# Mutating a minibinder against a Spirosoma CHAD domain-containing protein

The starting design was a helical, 82-residue minibinder modelled against a mostly helical patch of a CHAD domain-containing protein from Spirosoma. Every structure and binding outcome here was computed, and none was measured.

Target sequence: MTPYECVLSKKLTQAIELTDNLSTLVKSIGNKTVDEEPILQALIRQIEATNQQFDNQLLRYRDLYEKRMRLSNGTDGCIKQLTDKLWEDIDYQFKDGTLTNDLIKSLHRKINRLPLHTFPIDKRKPVLHKDVRLHEDTYALLGRYFSWLVDLLPMINFTPVRSAYCLHELRLRASQFNALSQQAMVESEKLRSMQFAQNQLYKQLNQAMSVARGRLQLYKREAQRTIK

Starting binder: MAEALRRLFKGDPDDRREMFRLLIKMYDALKDDPEFQKFAKLFMKLFDSDDPPDEDDLREVFKLFDAVLEKFEKLEAERRRR

The binder sat mainly on its second and third helices. From helix 2, Phe20 lay among the target's Leu103, Trp148, Asp151, Leu152 and Met155, while Arg16 and Arg17 formed salt bridges with target Asp151. From helix 3, Phe47 lay against the target's Leu103, Ser106, Leu107 and Trp148. Just beyond it, Asp48 and Asp50 paired with the target's basic Arg109, Lys110 and Arg113.

Each candidate was made from the best design so far, called the parent, and compared with it. All mutations are in the binder.

## Phe20Tyr and Leu23Arg

The binder with Phe20Tyr and Leu23Arg was predicted to bind far less avidly than the parent. It could not be placed reliably on the target, so its contacts were unknown. Tyrosine would bring a hydroxyl into Phe20's largely hydrophobic site, and arginine would put a charge where Leu23 had grazed target Leu99. Either could have been costly, and both were dropped.

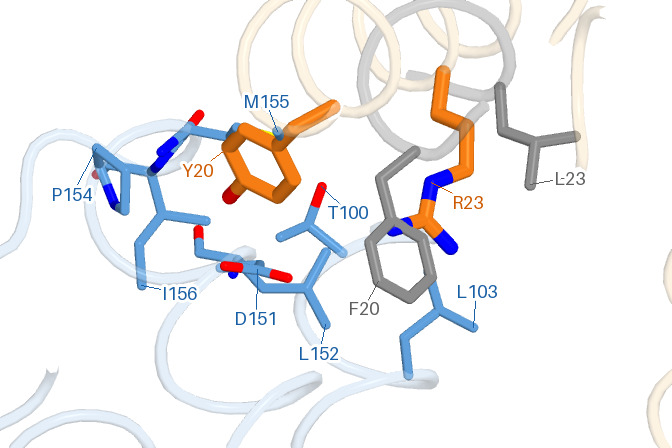
Phe20Tyr and Leu23Arg laid onto the parent's pose, with old side chains gray, new ones orange and target residues, including Leu103, Leu152 and Met155, blue. Throughout, dashed lines are the polar contacts of just the one model drawn; a bond that most other predictions lack is treated as absent in the text.

## Lys10Arg and Ser49Lys

Judged against the parent, Lys10Arg with Ser49Lys conferred diminished predicted binding. Position 10 lost its marginal contact with target Arg144. Lys49 kept the backbone hydrogen bond to target Lys110, but neighboring Asp50 lost its salt bridge to target Arg113. Extra positive charge beside this basic patch may have been the problem, although neither mutation was tested alone. The parent stayed.

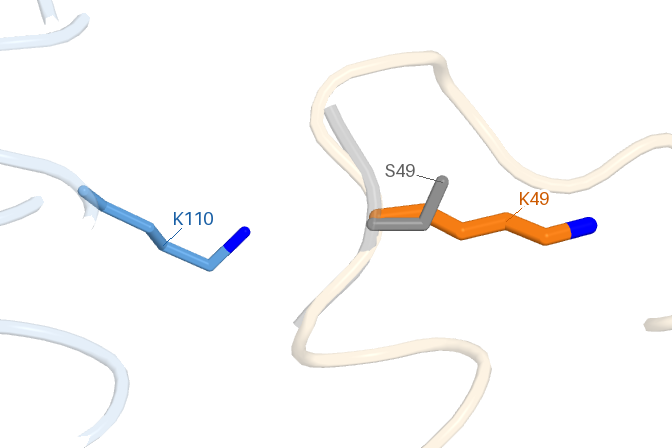
Ser49Lys beside target Lys110.

## Ile24Gly

With Ile24Gly, binding was expected to stay about level with the parent's. Ile24 had rested against the target's Thr100 and Met155, whereas glycine only brushed Thr100, and binder Phe20 also lost Met155. The contacts did not explain why these losses cost so little, but the isoleucine appeared dispensable. The mutation was not kept.

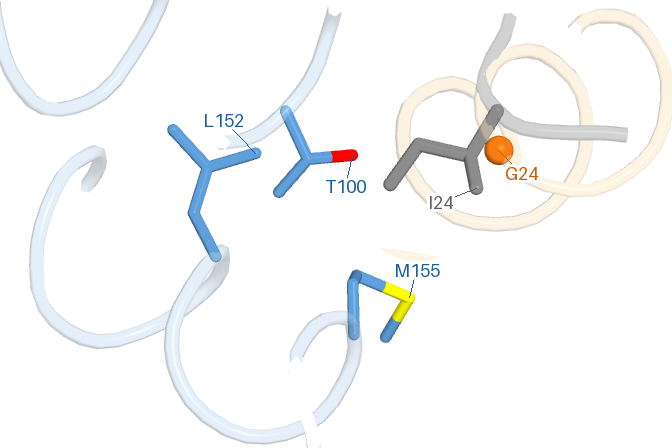
Ile24Gly with the target's Thr100, Leu152 and Met155.

## Phe47Leu

In the Phe47Leu candidate, predicted recognition of the target was much poorer. The model no longer settled on a convincing binding mode. Phe47, in helix 3, had reached from the target's Leu103 and Leu107 across to Trp148. Leucine is also hydrophobic, so the loss suggested that this site needed the ring's size or flat shape. Phe47 was retained.

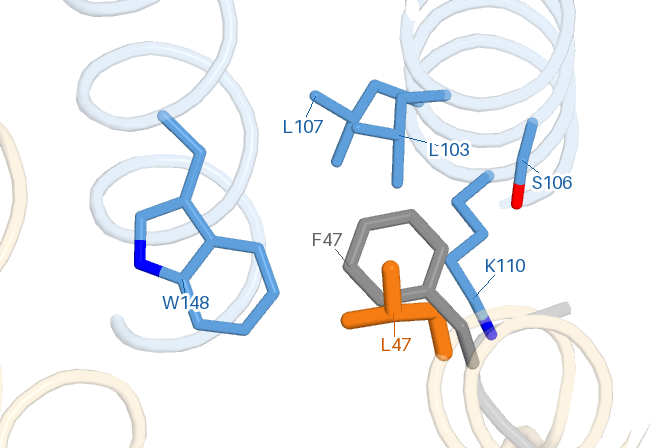
Phe47Leu among the target's Leu103, Ser106, Leu107, Lys110 and Trp148.

## Phe20Met

For Phe20Met, we expected binding to be far weaker than the parent's. Again there was no dependable complex to inspect. A flexible methionine presumably could not reproduce the fit of the phenyl ring among the target's Leu103, Trp148, Leu152 and Met155. This single mutation showed that Phe20 mattered in its own right, and it stayed.

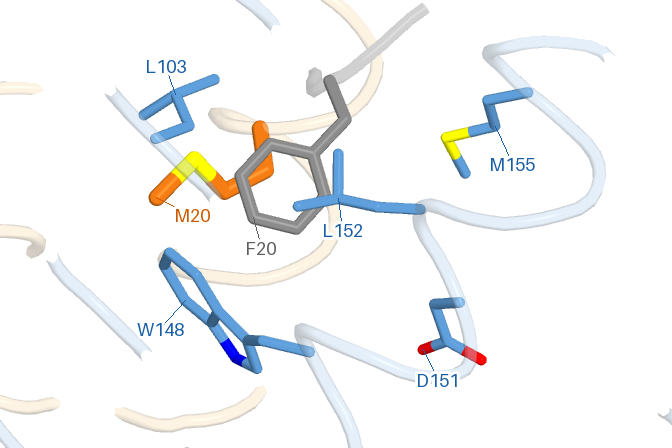
Phe20Met among the target's Leu103, Trp148, Asp151, Leu152 and Met155.

## Tyr27His and Asp50Tyr

The binder with Tyr27His and Asp50Tyr was predicted to bind less avidly than the parent, and its placement was uncertain. Histidine offered a smaller, more polar ring where Tyr27 had covered the target's Thr98 and Leu99. Tyrosine at loop position 50 could not form the aspartate's salt bridges to target Lys110 and Arg113. Either could account for the decline, and neither was kept.

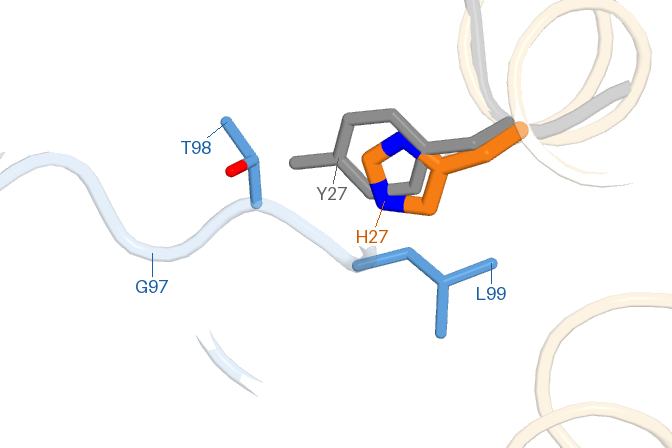
Tyr27His near the target's Gly97, Thr98 and Leu99.

## Arg16Tyr and Phe62Leu

Judged against the parent, Arg16Tyr with Phe62Leu conferred improved predicted binding. Arg16 had lain against target Trp148 and formed a salt bridge with Asp151. Tyr16 lay against both and hydrogen-bonded to Asp151, which suits a ring with a polar tip. Nearby, binder Leu8 and Pro13 gained contact with Trp148, and the Gly11 backbone bonded to target Arg144.

Binder Arg17 also no longer sat close to the like-charged target Arg171, although Phe20 lost contact with Asp151 and Asp48 lost its backbone bond to Lys110. Position 62, in helix 4, stayed off the interface. Tyr16 was thus the likelier contributor, but it was not isolated. Both mutations entered the new parent.

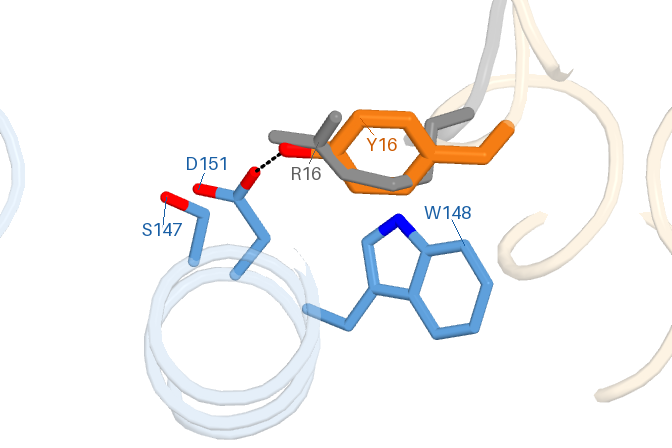
Arg16Tyr with the target's Ser147, Trp148 and Asp151.

## Tyr16Lys and Phe43Leu

With Tyr16Lys and Phe43Leu, binding was expected to fall far below the parent's. No reliable arrangement of the two proteins emerged. Lysine could in principle pair with target Asp151, but it lacked a broad, flat group to set against Trp148. Phe43, in helix 3, had contacted target Leu103, so a second ring disappeared at the same time. Both mutations were discarded.

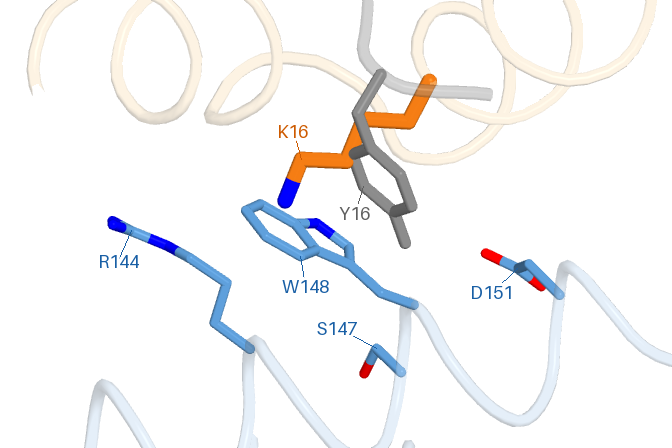
Tyr16Lys laid onto the parent's pose, with the target's Arg144, Ser147, Trp148 and Asp151.

## Phe20Val and Arg21Glu

In the candidate with Phe20Val and Arg21Glu, predicted recognition was poorer. Val20 kept contact with target Met155 but no longer reached Trp148 or Leu152. Glu21 touched Met155 as the arginine had, while binder Arg17 again came close to target Arg171. The lost ring was a plausible cause. The drop was milder than for Phe20Met, but the parent and accompanying mutation differed, so valine could not be called the better substitute. The parent stayed.

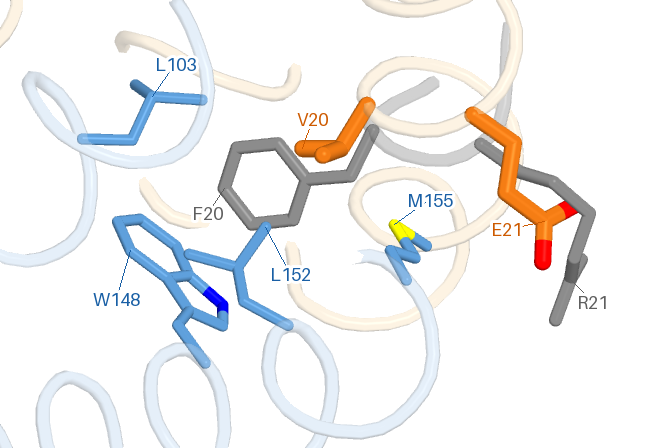
Phe20Val and Arg21Glu with the target's Leu103, Trp148, Leu152 and Met155.

## Ile24Leu and Arg59Glu

For Ile24Leu with Arg59Glu, we expected stronger binding than the parent's. Leu24 contacted target Met155 just as isoleucine had, position 59 in helix 4 remained away from the target, and binder Phe43 lost its packing against target Leu103. These contacts did not explain the gain. Leucine's greater helix propensity or the change in overall charge might have helped, though glycine's tolerance at position 24 argued against a large helix effect. Both mutations were carried forward.

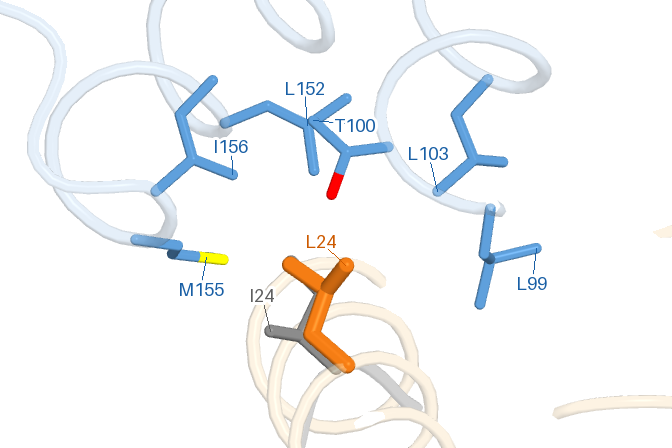
Ile24Leu near the target's Leu99, Thr100, Met155 and Ile156.

## Leu23Lys

The binder with Leu23Lys was predicted to bind less avidly than the parent. Lys23 made fuller contact with target Leu99 than leucine had, but binder Met44 lost its own contact there. Together with the earlier candidate containing Leu23Arg, this suggested that positive charge was unwelcome beside this hydrophobic spot. Leu23 stayed.

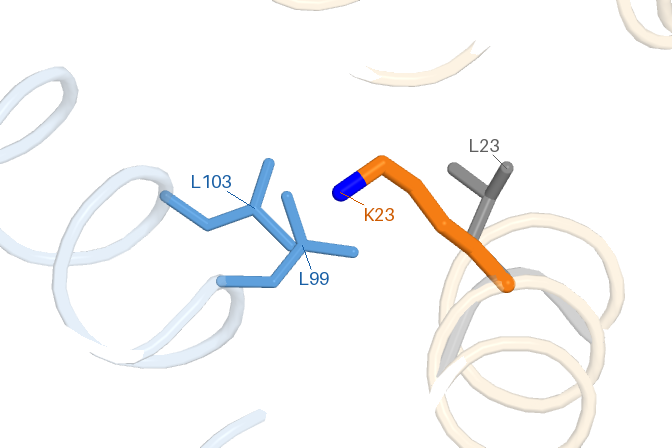
Leu23Lys with the target's Leu99 and Leu103.

## Asp48Arg

Judged against the parent, Asp48Arg conferred essentially no change in predicted binding. It removed a hydrogen bond to target Ser106 and replaced the salt bridge to Arg109 with a like-charge approach. Meanwhile, binder Leu23 settled against target Leu99, and Tyr27 bonded to that residue's backbone. Those gains may have compensated, or the salt bridge may have been worth little, as is common for exposed ion pairs. The mutation was not adopted.

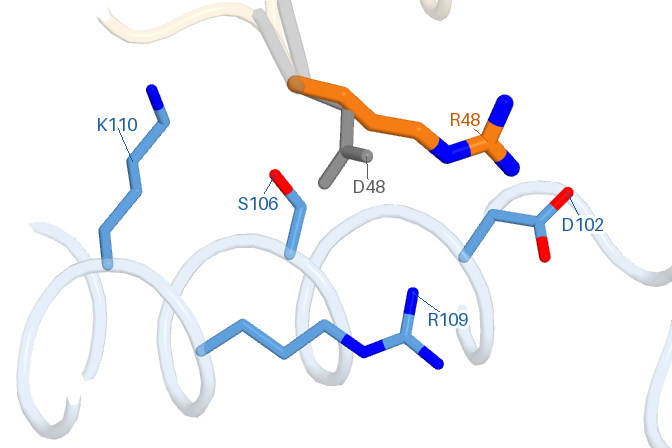
Asp48Arg with the target's Asp102, Ser106, Arg109 and Lys110.

## Ala40Arg

With Ala40Arg, binding was expected to increase relative to the parent. Ala40, in helix 3, had made no consistent contact. Arginine was long enough to form a salt bridge with target Asp102 and a hydrogen bond to the backbone of Gly97, in a target loop. Binder Leu24 also gained contact with target Leu99 as Met44 lost it. The new polar contacts were the likely source of the gain, and this candidate became the parent.

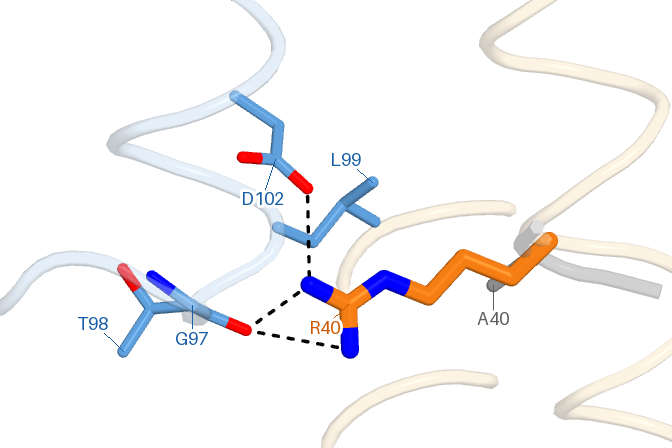
Ala40Arg with the target's Gly97, Thr98, Leu99 and Asp102.

## Met44Lys and Asp50Lys

In the candidate with Met44Lys and Asp50Lys, predicted recognition was poorer. Lys44 gained a salt bridge to target Asp102 but gave up methionine's contact with Leu103. Lys50 lay against target Arg113, where aspartate had formed a salt bridge, and binder Ser49 lost its backbone bond to target Lys110. Binder Phe20 and Phe43 picked up contact with Leu103, but apparently this did not offset the lost methionine, the charge reversal, or both. Neither mutation was kept.

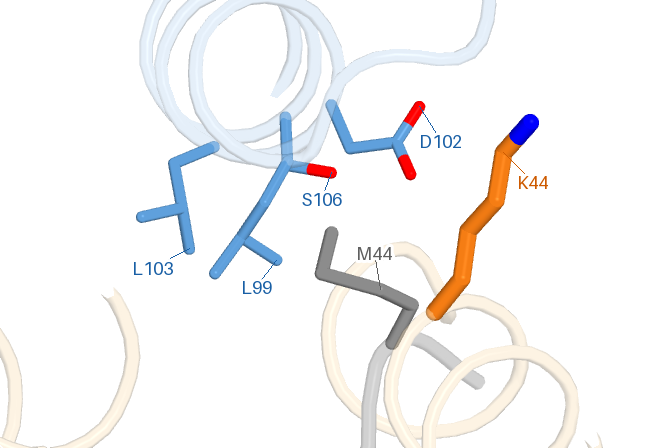
Met44Lys with the target's Leu99, Asp102, Leu103 and Ser106.

## Leu30Ile and Asp48Ser

For Leu30Ile with Asp48Ser, we expected binding on par with the parent's. Position 30 was off the interface before and after. Ser48 preserved the hydrogen bond to target Ser106 but lost the salt bridge to Arg109 and a backbone bond to Arg113. As with Asp48Arg, the aspartate's charge seemed optional. The parent stayed.

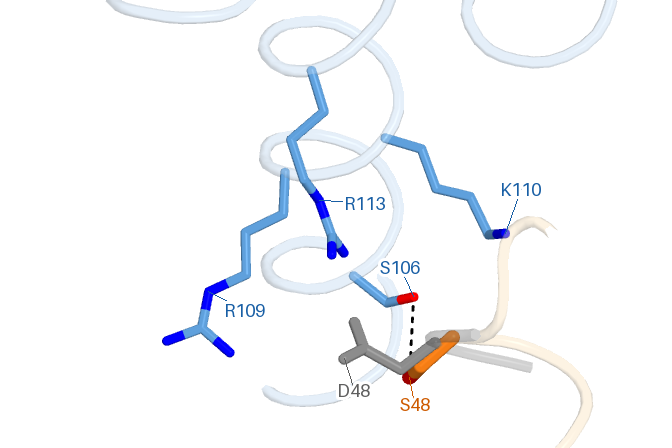
Asp48Ser with the target's Ser106, Arg109, Lys110 and Arg113.

## Leu22Thr

The binder with Leu22Thr was predicted to bind about as avidly as the parent. Although position 22 lay in helix 2, neither side chain engaged the target, which probably explained the indifference. The mutation was not kept.

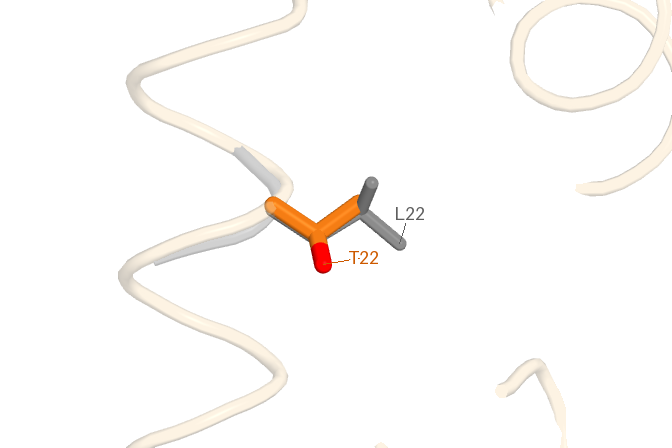
Leu22Thr, with no target residue close enough to be drawn.

## Arg40Gly and Phe43Leu

Judged against the parent, Arg40Gly with Phe43Leu conferred greatly diminished predicted binding. Gly40 lost the bonds to the target's Gly97 and Asp102, and Leu43 lost phenylalanine's light contact with Leu103. Earlier parents had managed with alanine at position 40, so the missing arginine may not have been the whole explanation. Glycine could have loosened helix 3, or Phe43 could have supported the binder's own packing. Both mutations were dropped.

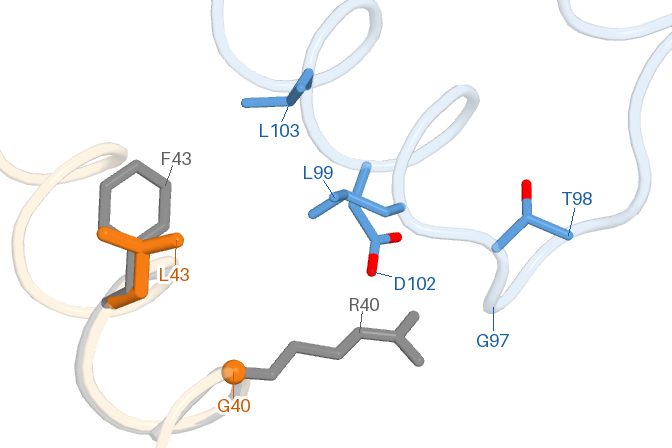
Arg40Gly and Phe43Leu with the target's Gly97, Leu99, Asp102 and Leu103.

## The final design

The best design was the Ala40Arg candidate, which also carried Arg16Tyr, Ile24Leu, Arg59Glu and Phe62Leu. Its interface was modelled with confidence, and it was predicted to bind far better than the starting design.

Final binder: MAEALRRLFKGDPDDYREMFRLLLKMYDALKDDPEFQKFRKLFMKLFDSDDPPDEDDLEEVLKLFDAVLEKFEKLEAERRRR

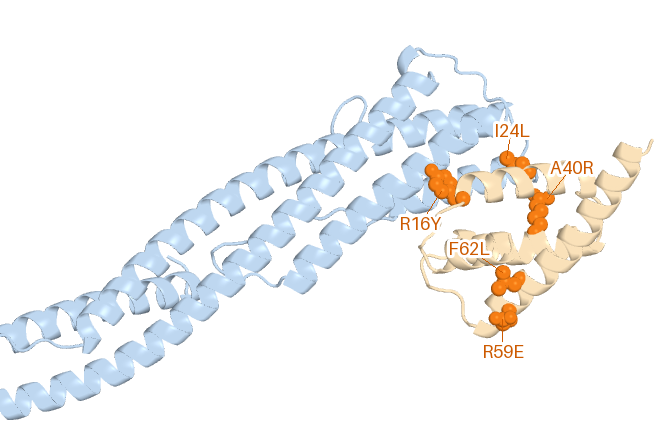
The whole final complex, with the target pale blue, the binder pale orange and side chains that differ from the start shown as orange spheres.

## What this target wants from a binder

The predictions favored phenylalanine at binder positions 20 and 47, covering the hydrophobic surface around the target's Leu103, Leu107, Trp148, Leu152 and Met155. Aliphatic replacements fared poorly at both. Around this center, they favored a long, basic side chain at position 40, reaching target Asp102 and the Gly97 backbone. On the evidence of paired mutations, they also favored tyrosine at position 16, against target Trp148 and Asp151, and leucine at position 24, against Met155.

Binder Tyr27, Phe43, Met44 and Asp50 looked worth keeping, although each was changed only alongside another residue. Both candidates containing Phe43Leu were predicted to bind far worse. Positions 22, 24, 30 and 48 tolerated substitution.

The modelled results argued against losing the central rings, putting positive charge at position 23 and, more tentatively, adding lysine to the binder loop facing the target's Lys110 and Arg113.